The starting design is a 93-residue minibinder that lays its first helix across a largely helical face of TusC, a sulfurtransferase complex subunit from Rheinheimera. Nothing here has been tested at the bench: the structures and all changes in binding are a model's predictions.

Target sequence: MRRAVIIQQHSAWSSSAAREAQDLALALAAAEHQVTLLYRGASVTQLLPLAQPLILKDFTVTQKLFALYDIEQVAVCQQAMAEFQLSANRLRLTVDVLDEPAQRALLDLADFVVVI

Starting binder: SIQMRAEALLIPMLRFALFEDDEEFYEKLKKQRKEMRGLWRKLMKAEEEYREEGSEESREEYLKRYRKFAKALRKLEKRYEKYQKRARRLANQ

Computed backbone of the complex, before any changes:
Amino acid sequence: MRRAVIIQQHSAWSSSAAREAQDLALALAAAEHQVTLLYRGASVTQLLPLAQPLILKDFTVTQKLFALYDIEQVAVCQQAMAEFQLSANRLRLTVDVLDEPAQRALLDLADFVVVI
Amino acid sequence: SIQMRAEALLIPMLRFALFEDDEEFYEKLKKQRKEMRGLWRKLMKAEEEYREEGSEESREEYLKRYRKFAKALRKLEKRYEKYQKRARRLANQ
């Protein structure tokens, strides 16, 4: 089993990168990798439970598949949470809030890292 | 791998079931996925035993597990064909 970390940097609105990261996460998990998602910067807004326009419905239903595919290690950058004035209990997924040293420790343990 | 083929069929159907709010179909797919993962694990165990022992008995167990998985995969493929027809019909409306 290989450990993969996917770093996400973009909101769901700014580009196709967020959708691509979700598809990659499922593909790697289906291939029996241990997948961790790390949300940095504006990507933390992907986890908000705000009203979802119909055009984003396929994006949010994909997030429901994470648990089925054993993608349960979801981390968010502490600095990004502070910048958007968010607390972990407001997010649609259960997350670990990591400061910069904890993020470095996570990445050091990964077999490979993909930044999207 | 053969398990990757099964997941490649399951993921689009699971997304579709959730997108359409079809809870019954979603639950059927989860059950089918669970069954196929169990069959896969047994097949991989039988393959390892055959590789290590090379006996007639281990070969027959491997072939038995292989046929069970292949049968389950064919059932999944038929469900996928039905899903594709359903999805095309809805897209044309």

Along the binder's first helix, Met4, Ile11, Leu14 and Leu18 cover a mostly nonpolar strip of the target that includes Ala30, Leu26, Tyr69 and Leu65. Binder Glu7 hydrogen-bonds to target Tyr69, and binder Arg15 forms a salt bridge with target Asp23. The second helix adds contacts around target Leu68.

Trial 1 makes Glu7Val in the first helix, and predicted binding is much weaker. The glutamate rests against target Ala30 and Tyr69, while the valine variant cannot be placed on the target with confidence. Valine is shorter and cannot supply the hydrogen bond to Tyr69, which may account for the loss.

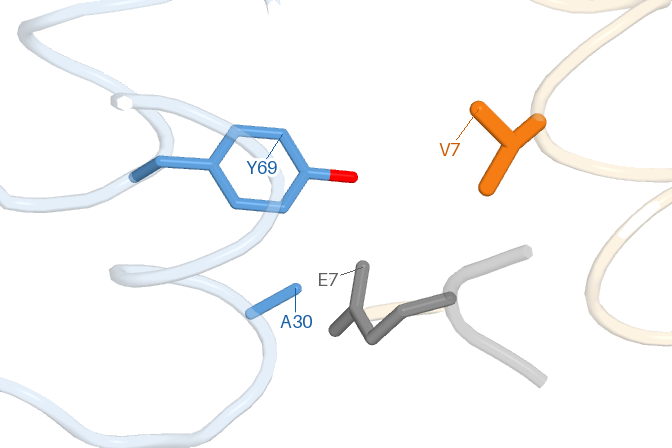
Glu7Val overlaid on the earlier pose near target Ala30 and Tyr69, with the old side chain gray, the new one orange and target residues blue. Each close-up shows one of several predicted models, with close polar atoms joined by dashes; the text follows the consensus of the predictions, so the two can differ.

Trial 2, Gln32Trp in the second helix, is predicted to strengthen binding. Neither side chain keeps a steady contact with the target, so the contacts do not explain the gain. This variant becomes the best design so far, and Trp32 is carried forward.

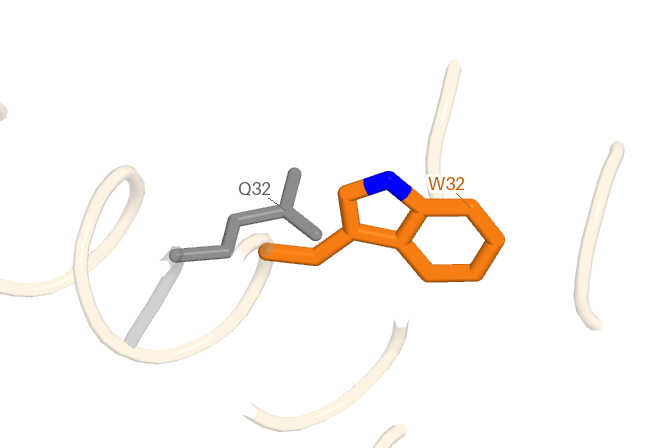
Gln32Trp, with no target residue near enough to draw.

With Leu14Ala in trial 3, predicted binding is weaker. The leucine sits in the first helix among target Leu65, Leu68 and Tyr69, whereas alanine only grazes Leu65 and probably leaves a nonpolar hollow unfilled. New polar contacts, from binder Arg33 to target Tyr69 and from binder Arg37 to target Glu32, do not make up the difference.

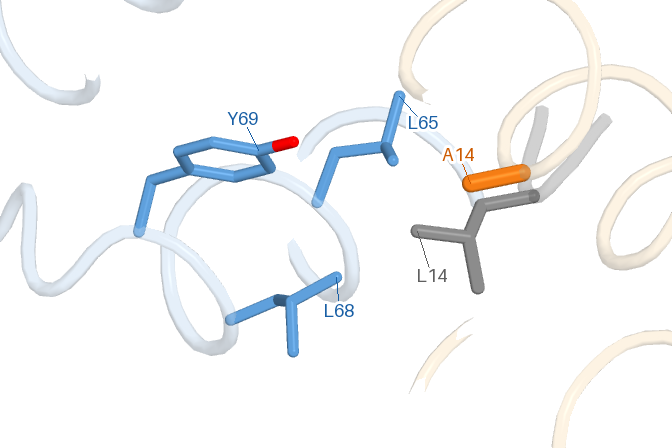
Leu14Ala beside target Leu65, Leu68 and Tyr69.

Trial 4 pairs Met4Trp with Arg15Glu, both in the first helix, and is predicted to weaken binding. Position 4 shifts its contact from target Ala31 to Ala30. Glu15 still lies against target Leu65 and hydrogen-bonds to Thr62, but the salt bridge with target Asp23 gives way to neighboring negative charges. Repulsion is a plausible cause, though the tryptophan may share the blame.

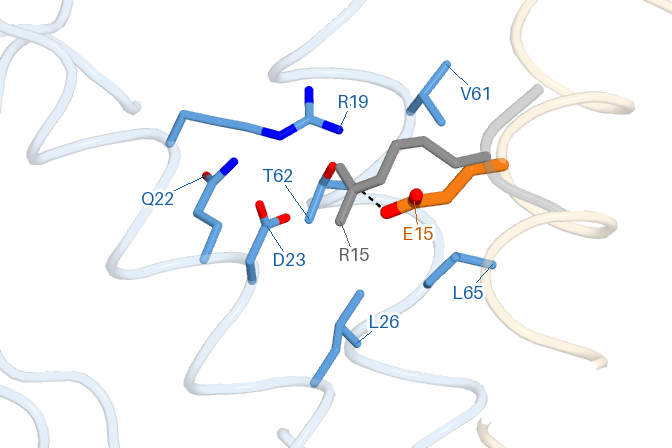
Arg15Glu among target residues including Arg19, Asp23, Thr62 and Leu65.

In trial 5, Leu18Tyr makes predicted binding much weaker. Near the end of the first helix, the leucine fits against target Val61, Lys64 and Leu65. The variant has no reliable docked position, so it is only an inference that a larger ring with a polar tip suits this site poorly.

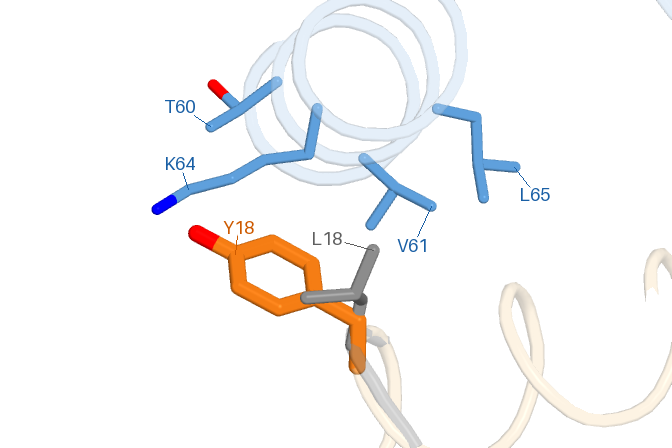
Leu18Tyr with target Thr60, Val61, Lys64 and Leu65.

Trial 6 combines Arg15Lys and Leu18Met, and predicted binding is weaker. The mutations preserve the positive charge that pairs with target Asp23 and the nonpolar character beside target Val61, yet the binder's placement becomes uncertain. Side-chain shape may matter as well as chemical class, although neither mutation is isolated.

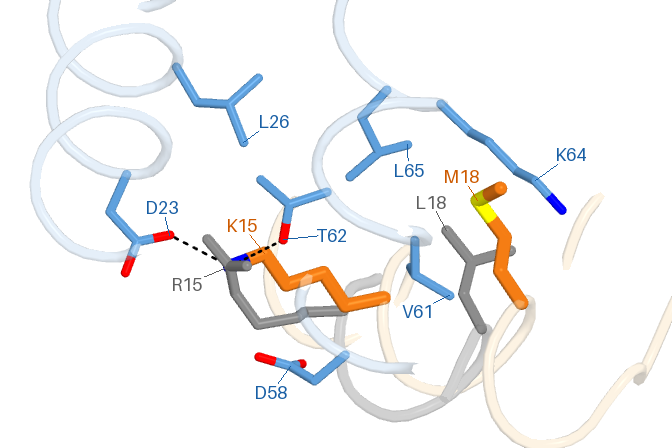
Arg15Lys and Leu18Met near target Asp23, Val61, Lys64 and Leu65.

Arg15Met and Leu18Val, made together in trial 7, are predicted to weaken binding greatly. Again no trustworthy arrangement of the complex emerges. Methionine cannot form the salt bridge to target Asp23, and valine has less reach toward target Val61 and Leu65; either or both could be responsible.

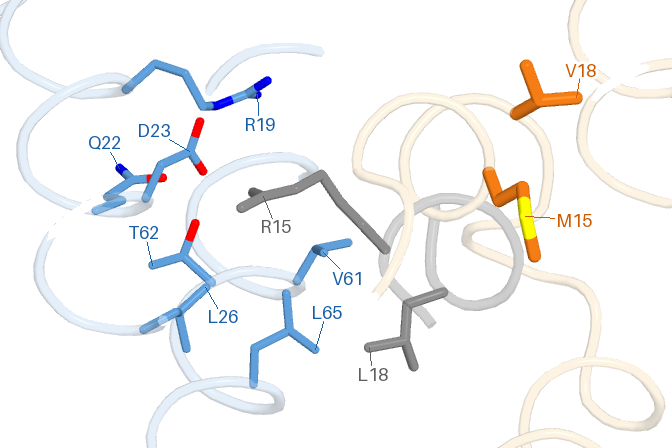
Arg15Met and Leu18Val overlaid on the earlier pose, near target Asp23, Val61 and Leu65.

Trial 8 introduces Ile11Val in the first helix and Arg33Lys in the second, giving weaker predicted binding. Lys33 lies against target Leu68 and Tyr69 as the arginine does. The smaller Val11 keeps target Tyr69 but loses Leu26, and binder Arg15 comes away from target Leu65. Looser packing is a reasonable explanation, without being attributable to one mutation.

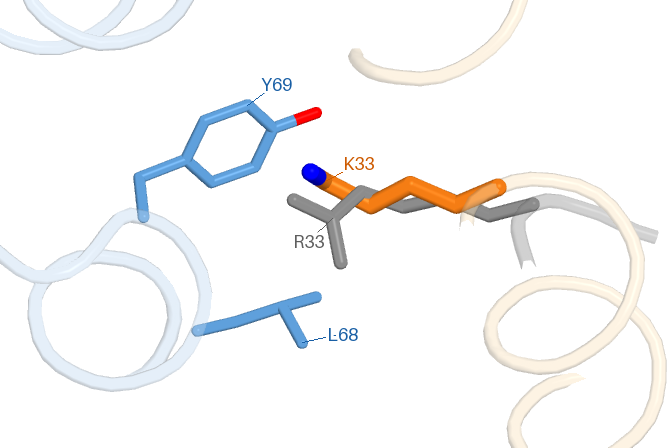
Arg33Lys against target Leu68 and Tyr69.

For Ile11Trp in trial 9, predicted binding is much weaker. Isoleucine nestles against target Leu26 and Tyr69, but with tryptophan the binder finds no dependable seat. The indole is probably too bulky for the space.

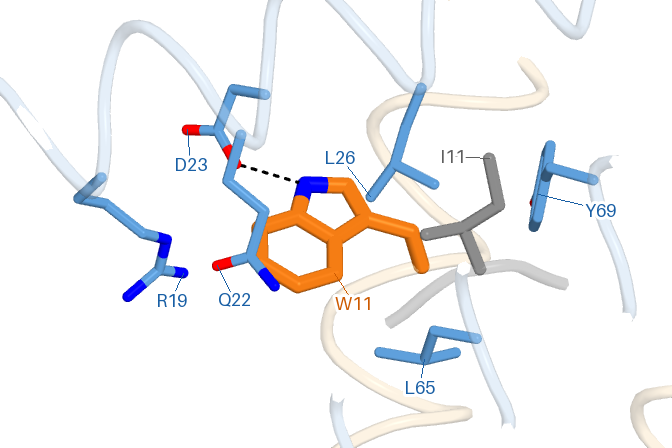
Ile11Trp with target residues including Asp23, Leu26, Leu65 and Tyr69.

Trial 10 makes Arg33Leu and Arg37Lys in the second helix, and predicted binding is much stronger. Leu33 keeps the contacts with target Leu68 and Tyr69, and Lys37 just brushes target Ala30, where Arg37 has no steady partner. The first helix also resettles: binder Gln3 meets target Ala31, and binder Met4 and Glu7 reach target Ala27, while Met4 leaves Ala31 and Ile11 leaves target Tyr69. Leucine may suit this nonpolar patch because it covers it without burying a charge, but the credit belongs to the pair. Both mutations join Trp32 in the best design so far.

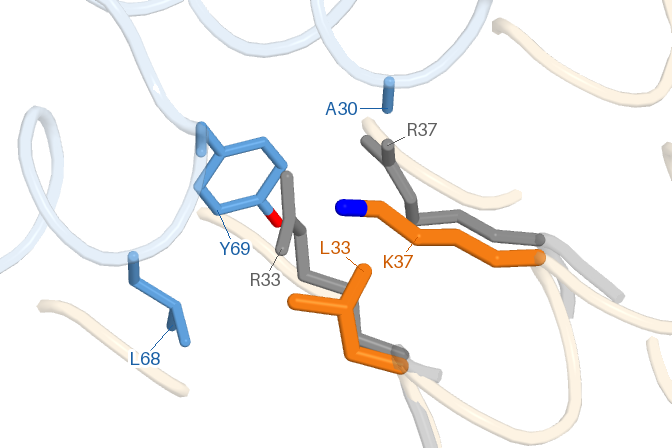
Arg33Leu and Arg37Lys near target Ala30, Leu68 and Tyr69, with the earlier binder overlaid on the new pose.

Phe19Met, at the end of the first helix in trial 11, is predicted to weaken binding. Methionine retains the backbone hydrogen bond to target Lys57 and the contacts with Lys57 and Val61. The losses lie elsewhere: binder Glu7, Ile11 and Arg15 give up contacts with target Ala27, Asp23 and Gln22, respectively. The rigid ring may help seat the whole helix.

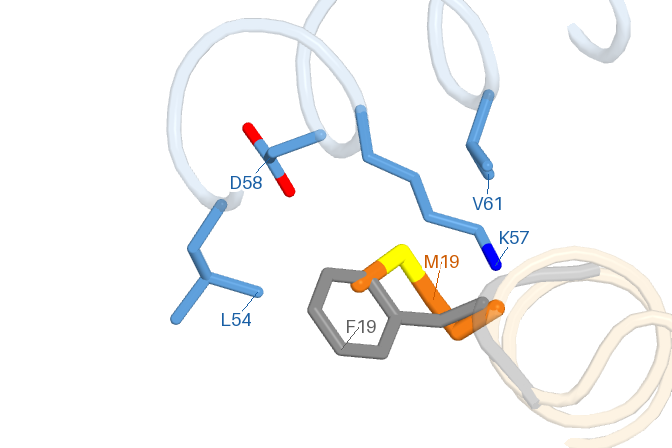
Phe19Met with target Leu54, Lys57, Asp58 and Val61.

Trial 12 tests Met4Phe near the start of that helix, and predicted binding is much weaker. The ring touches target Ala31 as well as Ala27, but binder Gln3 loses its own contact with Ala31. Binder Glu7 leaves Ala27 and trades its hydrogen bond to target Tyr69 for one involving the backbone. Although binder Ile11 regains Tyr69, the stiffer, wider side chain seems to unsettle its neighbors.

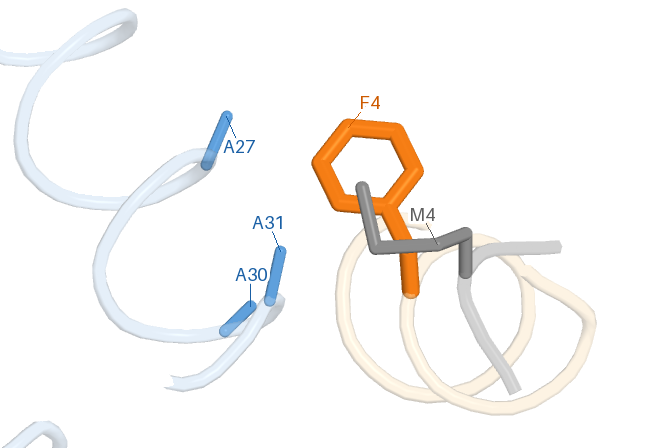
Met4Phe near target Ala27, Ala30 and Ala31, with the earlier binder overlaid on the new pose.

The charge reversal Lys37Glu in trial 13 is predicted to weaken binding sharply. The lysine only skims target Ala30, yet the variant cannot be docked with any certainty. That light contact explains little. Repulsion from target Glu32 is possible, since an arginine at this position reaches it in trial 3.

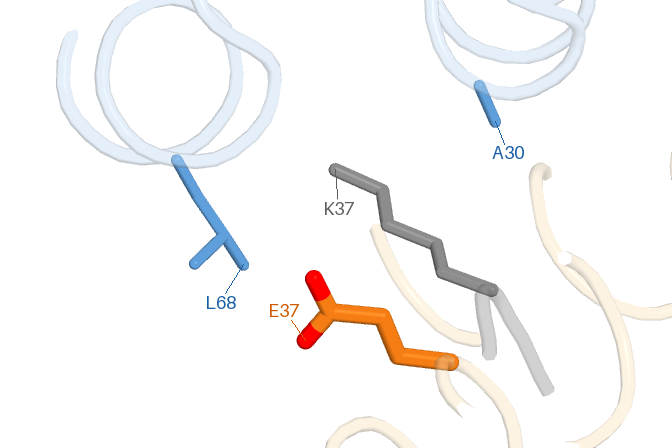
Lys37Glu overlaid on the earlier pose, near target Ala30 and Leu68.

In trial 14, Glu7Gln gives much stronger predicted binding. Glutamine keeps the contacts with target Ala27, Ala30 and Tyr69, including the hydrogen bond to the tyrosine. Binder Gln3 now lies against Ala30 and hydrogen-bonds to its backbone, and binder Met4 reaches target Leu28. Taken with the valine of trial 1, this suggests that the site favors glutamate's length and hydrogen bonding without its charge. Gln7 is carried forward in the best design so far.

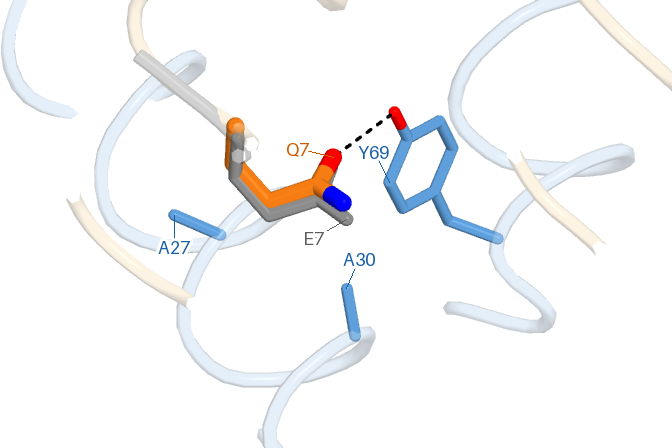
Glu7Gln beside target Ala27, Ala30 and Tyr69.

Trial 15, Leu10Trp in the first helix, is predicted to weaken binding by a large margin. Either side chain makes only glancing contact with target Tyr69, while binder Gln3, Gln7 and Arg15 lose packing against target Ala30, Tyr69 and Val61, respectively. The added bulk may nudge the helix out of its best position.

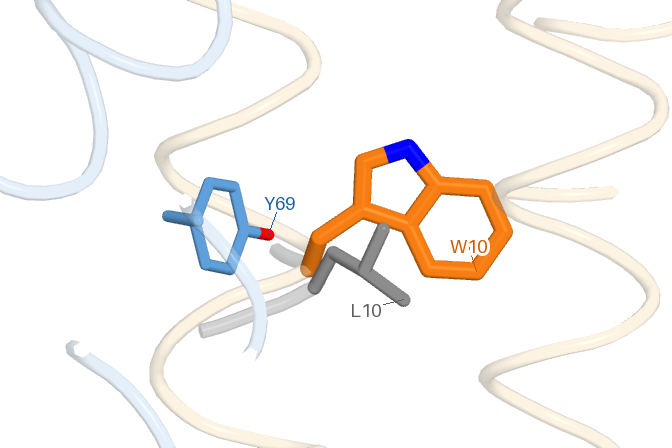
Leu10Trp next to target Tyr69.

When trial 16 combines Phe19Met with Leu33Ile, predicted binding is weaker. Both positions keep their partners, and binder Lys37 settles against target Ala30, but binder Arg15 loses target Val61. Phe19Met is already unfavorable alone in trial 11, so the effect of the isoleucine is unclear.

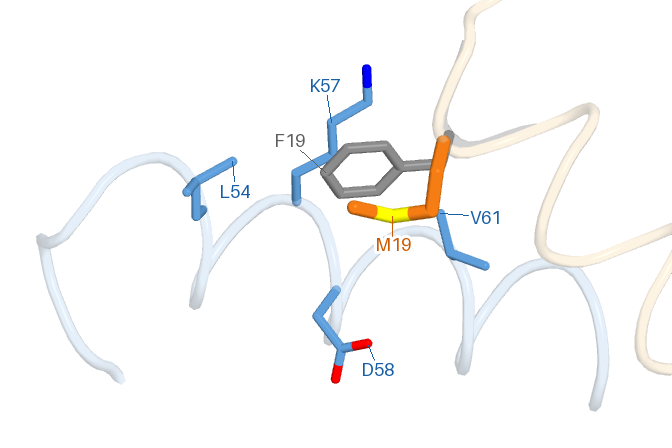
Phe19Met alongside target Leu54, Lys57, Asp58 and Val61.

Trial 17 makes Leu14Lys, and predicted binding is much weaker. Lysine still touches target Leu65, Leu68 and Tyr69 and even hydrogen-bonds to the tyrosine, while binder Arg15 loses its hydrogen bond to target Gln22. The likely cost is that of burying a charge among nonpolar groups. Together with the alanine result, this suggests that position 14 needs both bulk and hydrophobicity.

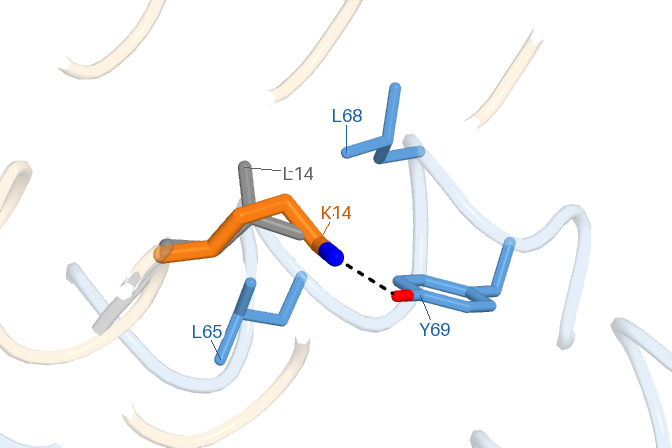
Leu14Lys among target Leu65, Leu68 and Tyr69.

Phe19Trp in trial 18 leaves predicted binding about the same. Tryptophan keeps the contact and backbone hydrogen bond with target Lys57, exchanging target Val61 for Leu54 and Asp58. The site appears to accept either aromatic ring, and the mutation is not kept.

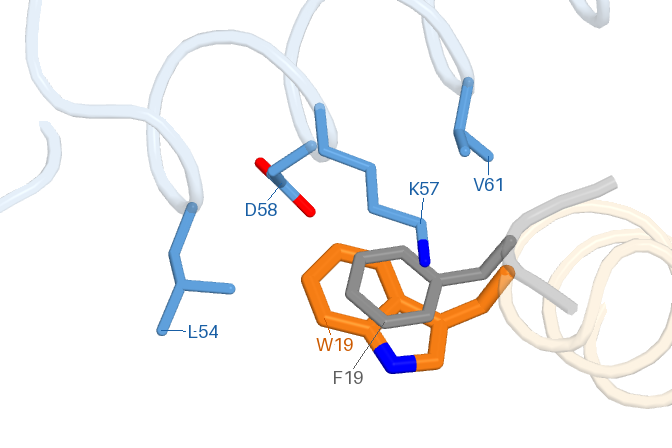
Phe19Trp with target Leu54, Lys57, Asp58 and Val61.

The best design overall comes from trial 14 and carries Glu7Gln, Gln32Trp, Arg33Leu and Arg37Lys. Its predicted binding is much stronger than that of the starting design, and its interface is modelled with confidence.

Final binder: SIQMRAQALLIPMLRFALFEDDEEFYEKLKKWLKEMKGLWRKLMKAEEEYREEGSEESREEYLKRYRKFAKALRKLEKRYEKYQKRARRLANQ

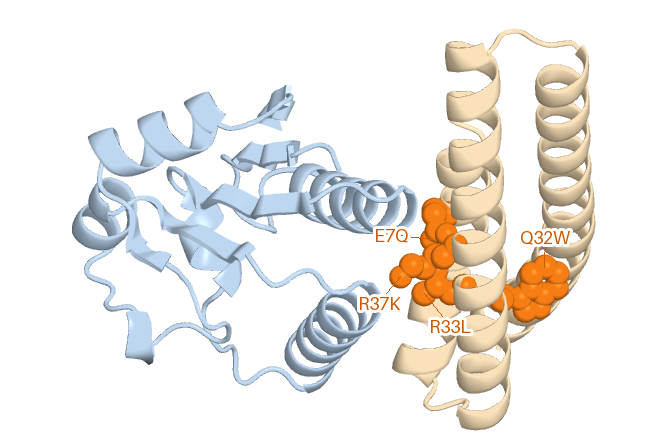
The whole final complex, with the target pale blue, the binder pale orange and side chains that differ from the start as orange spheres.

Against this target, the predictions favor a core of medium-sized nonpolar side chains: binder Ile11 on target Leu26 and Ala27, and binder Leu14, Leu18 and Leu33 over the patch formed by target Val61, Leu65, Leu68 and Tyr69. Near target Ala27, they prefer flexible methionine to phenylalanine at binder position 4, and a neutral, hydrogen-bonding glutamine at position 7. At the other end of the helix, they favor an aromatic ring at position 19, beside target Lys57.

Around that core, the favored design pairs binder Arg15, Asp21 and Arg41 with target Asp23, Lys57 and Glu32, respectively, though Arg15 is changed only alongside other mutations and the other two are untested. It also keeps binder Trp32, whose benefit is unexplained. The predictions argue against large rings at binder positions 4, 10, 11 and 18, a short nonpolar residue at 7, a small or charged residue at 14, and a negative charge at 37.